Antibody Fv variants against the bacterial antitoxin RelB

The surface this antibody covered on RelB, a bacterial addiction module antitoxin, was mostly helical, with a little strand and loop alongside. It mixed positively charged arginines with a histidine, a phenylalanine and several aliphatic side chains. None of these binders was made or tested, and all structures and binding effects are predictions.

The target sequence was: MGMRYVISLHHIVTTRDIPKLDAFWRHTIRDGIREKLASKPELYGKPLRNTLKGCWGLRVGDYRVIYKIETSSVRIIAVIHRSRGYGEVASRV

The starting Fv was: VH: QVQLVQSGAEVKKPGASVKVSCKASGYTFTDYDINWVRQAPGQGLEWMGEILPEDFPPYYDEKFQGRVTMTRDTSISTAYMELSRLRSDDTAVYYCARAVVTDGFYFDYWGQGTTVTVSS VL: DIQMTQSPSFLSASVGDRVTITCRASQSEVEYSAWYQQKPEKAPKRLIYKATTLQSGVPSRFSGSGSGTEFTLTISSLQPEDFATYYCQQPLGKTITFGQGTKLEIK

Numbering runs sequentially along each chain, without an antibody scheme. At the start, acidic VH residues paired with target Arg26, Arg30 and Arg34, while VL lay against target Lys20, Ala23 and Phe24. Each variant was built on and compared with the baseline, the best design up to that point.

The first variant, VL G93I, was predicted to bind far less strongly than the baseline. The glycine, in CDR-L3, had shared a backbone-to-backbone hydrogen bond with target Ala23, and with isoleucine there the complex could not be modelled reliably. A side chain that branches so near the backbone may have hindered that close approach.

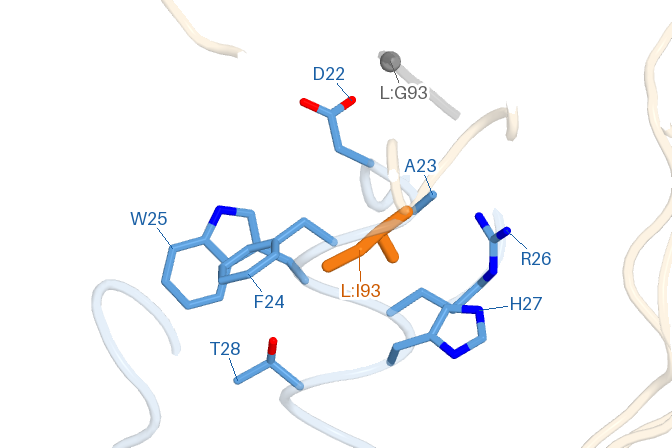
VL G93I is overlaid on the baseline pose near target Asp22 to Thr28, with the old residue gray, the new one orange and the target's residues blue. Each close-up shows one of several predicted models, with close polar atoms joined by dashes; the text counts only contacts that most of the models share.

With VH F105I, predicted engagement faded sharply. The phenylalanine, in CDR-H3, had rested against target Phe24 and His27. Isoleucine reached both, and Ala23 too, but its neighbours shifted: despite some new contacts, VH Val101 lost its hold on target Arg30's hydrogen bond and on Arg34, and VL Tyr32 left target Phe24. Those losses may have outweighed the gains.

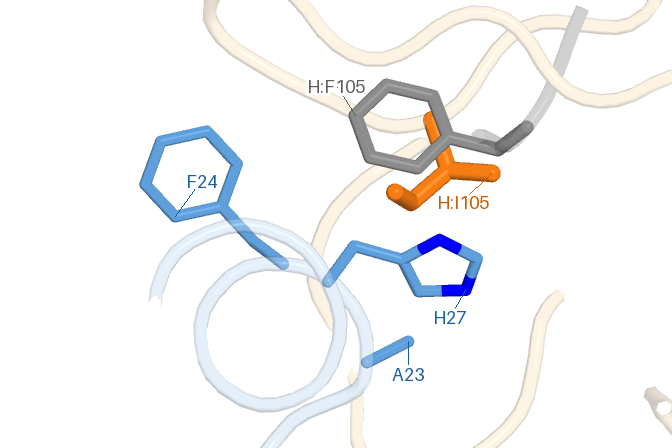
VH F105I is shown with target Ala23, Phe24 and His27.

Given VL T95F, the binder was expected to bind much more weakly. Both residues only grazed target Ala23, and VH Tyr59 even gained a hydrogen bond to the backbone of target Pro19. The contacts did not explain this drop.

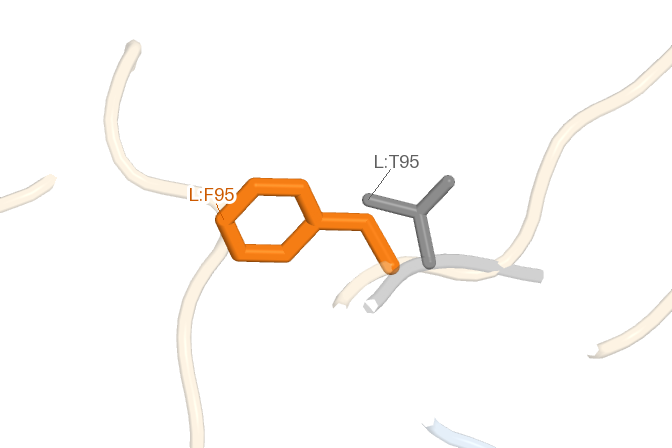
VL T95F is shown with no target residue near enough to draw.

For VL G93E, modelled binding was about as strong as the baseline's. Glutamate kept the backbone hydrogen bond to target Ala23. So glycine was not essential, and a flexible side chain apparently fitted where isoleucine had not.

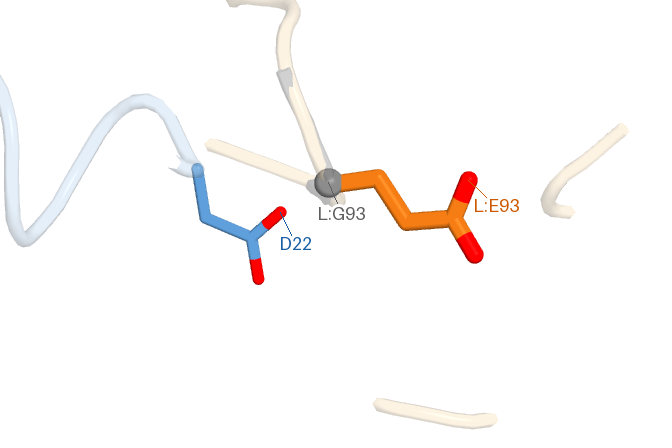
VL G93E is shown beside target Asp22.

The VL I96Y variant's predicted engagement weakened. Isoleucine had scarcely reached target His27, whereas tyrosine hydrogen-bonded to it and pressed against both it and Ala23. Fitting a large polar ring here may have cost more than the new contacts returned.

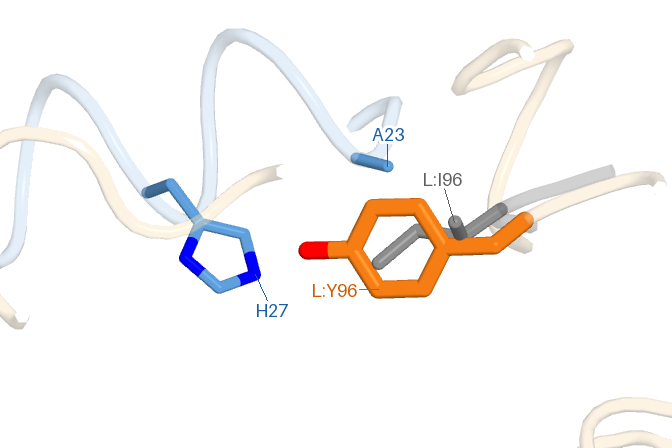
VL I96Y is shown with target Ala23 and His27.

Carrying VL G93S, K94L and I96V together, the binder was expected to bind far less strongly. Gly93 had bonded to target Ala23 and Ile96 had skimmed target His27, while Lys94 had leaned on target Lys20 and bonded through its backbone to target Arg26. No dependable pose emerged, and no single change could be blamed.

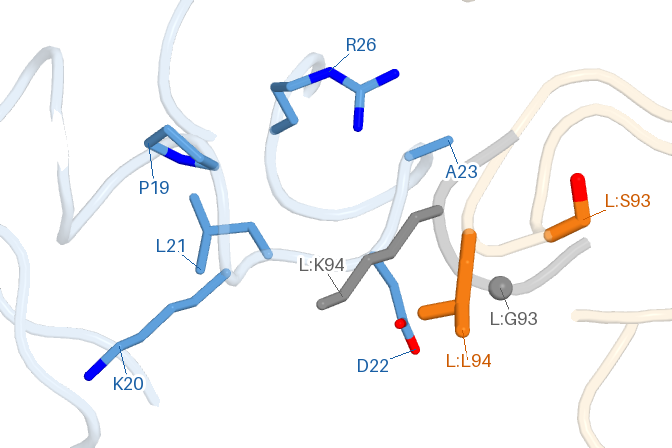
VL K94L and G93S are overlaid on the baseline pose near target Lys20, Ala23 and Arg26.

The variant combining VH P53W and F56L with VL I96Y fell far below the baseline in predicted binding. VH Pro53 had sat at the fringe of target Arg30 and Arg34, and VH Phe56 had nestled among target Leu9, Ile18, Arg30 and Ile33. The new complex was too uncertain to read. The tyrosine had been unfavorable alone, but the VH changes' share remained unknown.

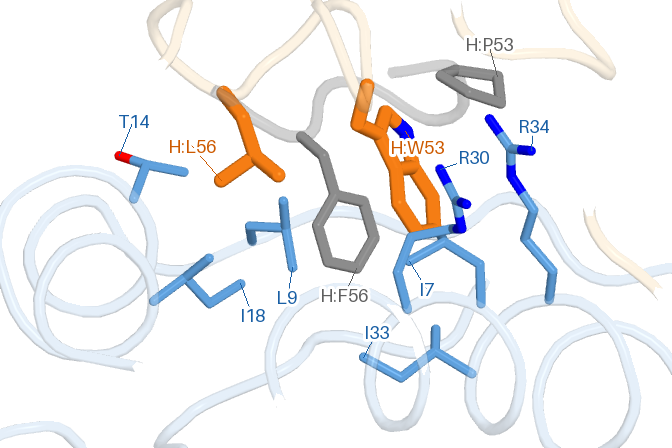
VH F56L and P53W are shown with target residues including Leu9, Ile18, Arg30, Ile33 and Arg34.

With VH T30V, D31E and Y59P, computed engagement dropped steeply. VH Thr30 and Asp31 had held target Arg34 by a backbone hydrogen bond and a salt bridge, and VH Tyr59 had covered target Pro19 and Arg26. The variant found no convincing placement. Proline removes the aromatic ring and constrains the backbone, which may have mattered, but it was never tried alone.

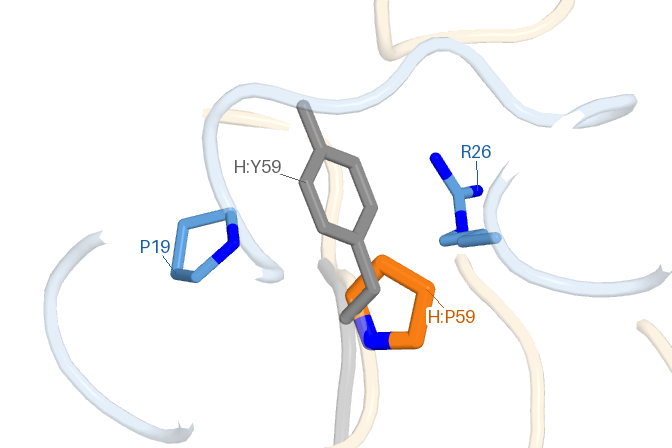
VH Y59P is shown with target Pro19 and Arg26.

Given VL E29R, the binder was expected to bind more strongly. The glutamate, in CDR-L1, had only brushed target Phe24. Arginine lay against that ring and formed a salt bridge with target Asp22, so a long, positive side chain probably suited this spot better than a second acid. This variant became the baseline.

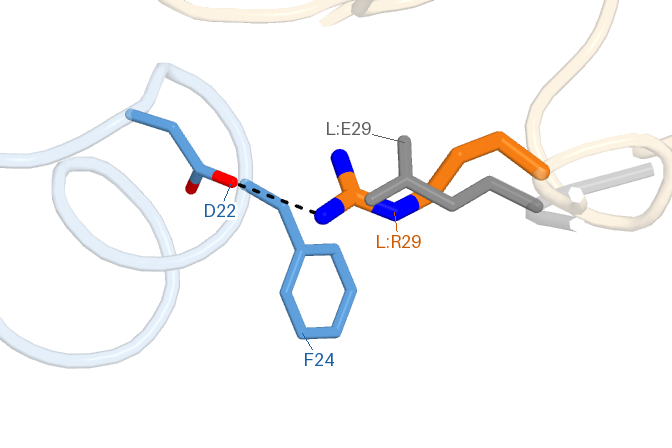
VL E29R is shown with target Asp22 and Phe24.

For VH E50K, modelled binding was far weaker than the baseline's. The glutamate had made a salt bridge with target Arg26 and a hydrogen bond to target His27. Lysine gave no trustworthy pose, plausibly because it set one positive charge against another.

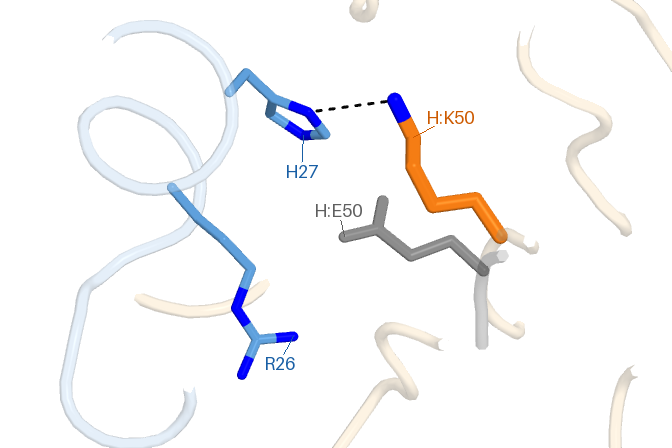
VH E50K is shown with target Arg26 and His27.

With VH F56W and V101I plus VL V30S, predicted engagement intensified. Tryptophan occupied the phenylalanine's site among target Leu9, Ile18, Arg30 and Ile33. Isoleucine kept the backbone bond to target Arg30 and the contact with Arg34, and VL position 30 had no lasting contact either way. VH Pro57 moved from target Ile18 to Leu9, and VH Asp31 lost its salt bridge to target Arg34. Larger hydrophobic side chains may have filled the interface better, though none was isolated. All three changes were carried forward.

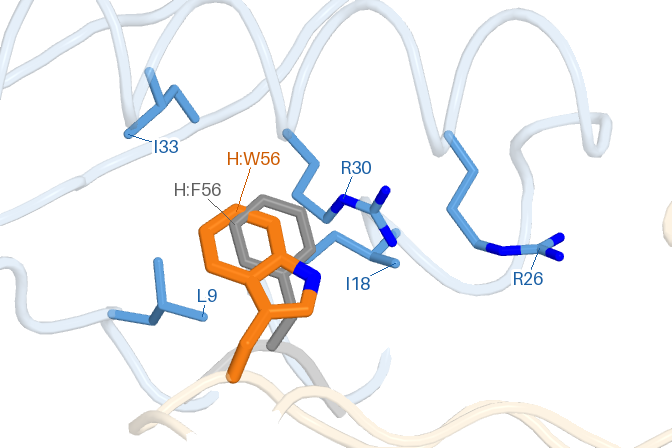
VH F56W is shown with target Leu9, Ile18, Arg26, Arg30 and Ile33.

Changed by VH D55P, the binder was expected to bind more tightly. The aspartate had made no stable contact, but proline settled onto the target's strand residues Ile7 and Leu9. VH Pro57 returned to target Ile18 and VH Ile101 leaned on target Arg30, although VH Glu54 lost its salt bridge to target Arg34. A nonpolar ring probably suited this greasy patch and may have stiffened CDR-H2. The change joined the baseline.

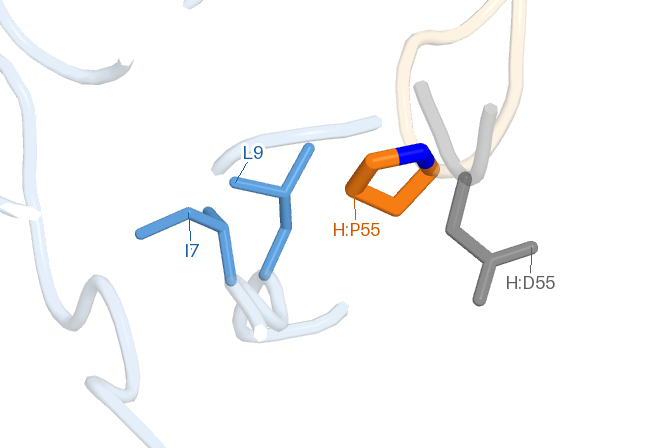
VH D55P is shown with target Ile7 and Leu9.

The VH F105L variant was predicted to bind about as strongly as the baseline, and was not adopted. Leucine stayed against target His27 while giving up Phe24, suggesting that an aromatic ring was dispensable here.

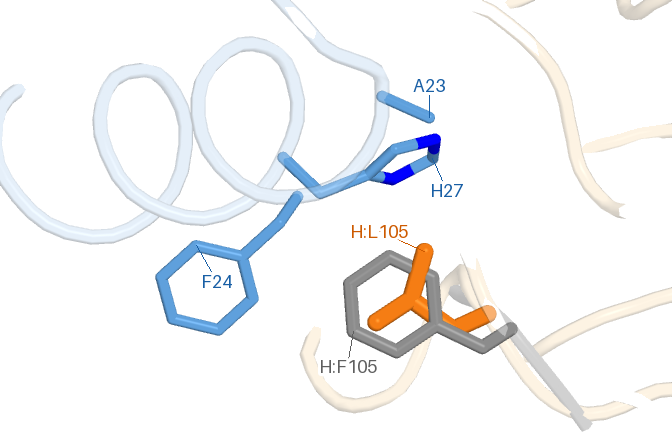
VH F105L is shown with target Ala23, Phe24 and His27.

With VL T95I, computed engagement held roughly steady. Isoleucine, like threonine, hardly met target Ala23, so it seemed to offer nothing new, and threonine stayed.

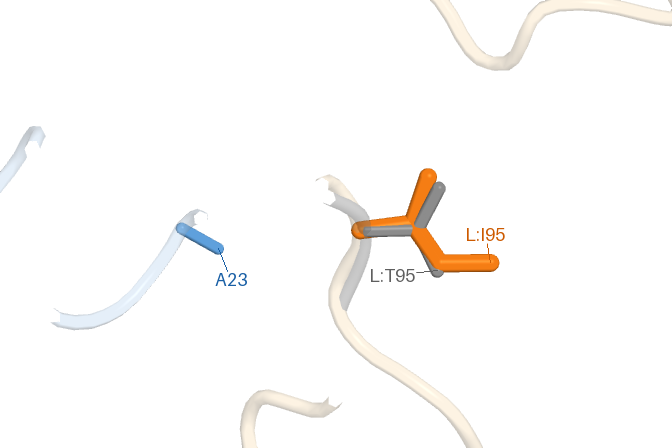
VL T95I is shown beside target Ala23.

Given VH F105N, the binder was expected to bind far less strongly. Asparagine lost target Phe24 and kept only a glancing contact with His27. VL Pro91 also came away from target Phe24, and VH Pro57 from target Ile18. Asparagine resembles leucine in shape but is polar, while isoleucine is nonpolar but branches at the beta carbon. The position therefore seemed to need hydrophobic bulk without that early branch.

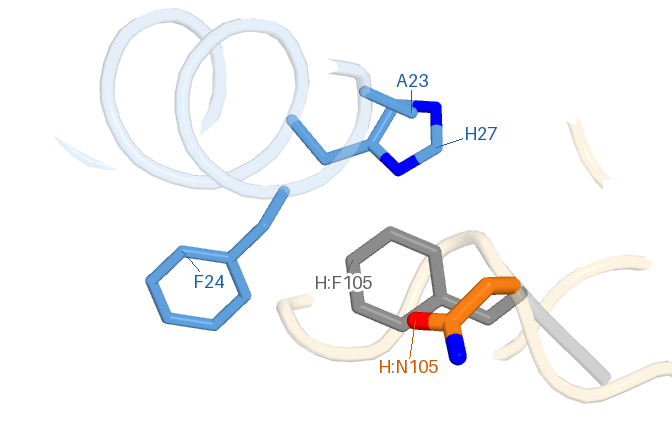
VH F105N is shown with target Ala23, Phe24 and His27.

For VH T102G, modelled binding roughly matched the baseline. In that baseline, threonine only skirted target Asp31 and Arg34. Glycine made a backbone hydrogen bond to target Asp31, but VH Ile101 lost its own to target Arg30, perhaps an even trade. The change was not kept.

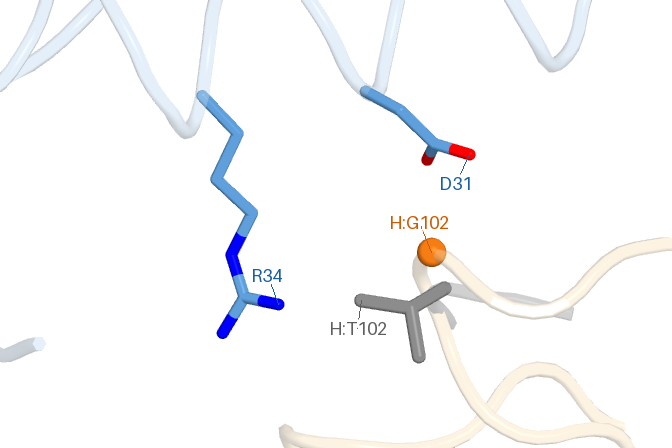
VH T102G is shown with target Asp31 and Arg34.

With VH D33E, G104L and F105V, predicted engagement fell greatly. Position 33 exchanged its salt bridge with target Arg30 for a hydrogen bond to target His27. Leucine pressed on that histidine, which glycine had hardly reached, and valine kept it but lost target Phe24. The missing salt bridge and the beta-branched valine were both plausible causes, but they could not be separated.

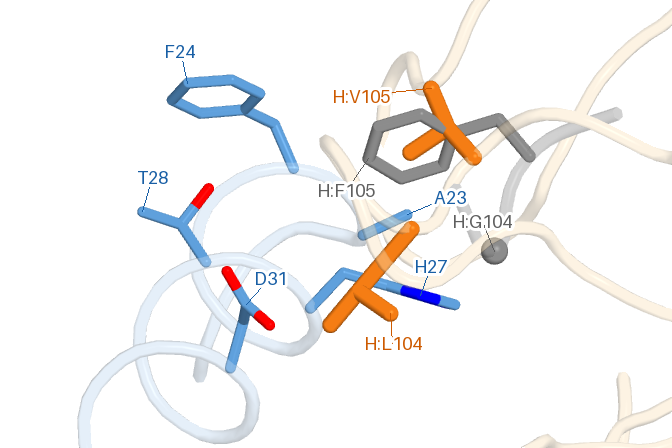
VH F105V and G104L are shown with target Ala23, Phe24, His27, Thr28 and Asp31.

The best design overall carried VH D55P, F56W and V101I with VL E29R and V30S, and it was predicted to bind far more strongly than the start, through a confidently modelled interface.

Its sequence was: VH: QVQLVQSGAEVKKPGASVKVSCKASGYTFTDYDINWVRQAPGQGLEWMGEILPEPWPPYYDEKFQGRVTMTRDTSISTAYMELSRLRSDDTAVYYCARAVITDGFYFDYWGQGTTVTVSS VL: DIQMTQSPSFLSASVGDRVTITCRASQSRSEYSAWYQQKPEKAPKRLIYKATTLQSGVPSRFSGSGSGTEFTLTISSLQPEDFATYYCQQPLGKTITFGQGTKLEIK

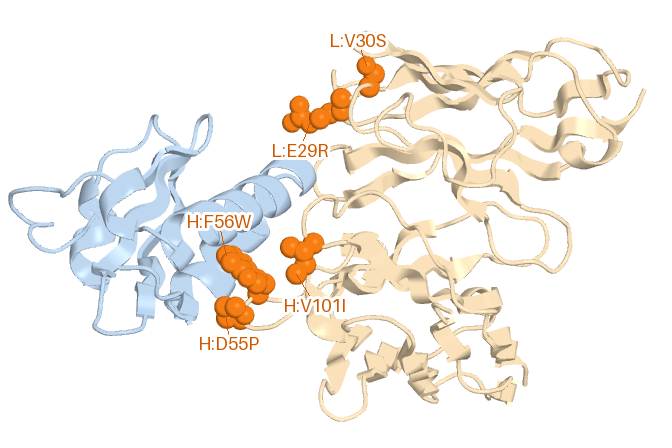
The whole final complex is shown with the target pale blue, the binder pale orange and the side chains that differ from the start as orange spheres.

So what did this target want? The predictions favored acids facing its helical arginines, with VH Asp33 on target Arg30 and VH Glu50 on target Arg26 and His27. Salt bridges to target Arg34 seemed more expendable. They also favored a nonpolar CDR-H2, with VH Pro55 on target Ile7 and Leu9, a large aromatic at VH 56 among target Leu9, Ile18 and Ile33, and VH Pro57 and Tyr59 alongside. In CDR-H3, the preferred designs had an aliphatic residue at VH 101 and phenylalanine or leucine at VH 105.

On VL, the predictions favored arginine at position 29 against target Phe24, although in the final model its salt bridge was absent and VL Gln27 hydrogen-bonded to target Asp22. They also favored keeping the backbones of VL 93 and 94 bonded to target Ala23 and Arg26. They argued against a positive charge at VH 50, polar or beta-branched residues at VH 105, isoleucine at VL 93, and aromatic rings at VL 95 or 96, even where a ring added contacts.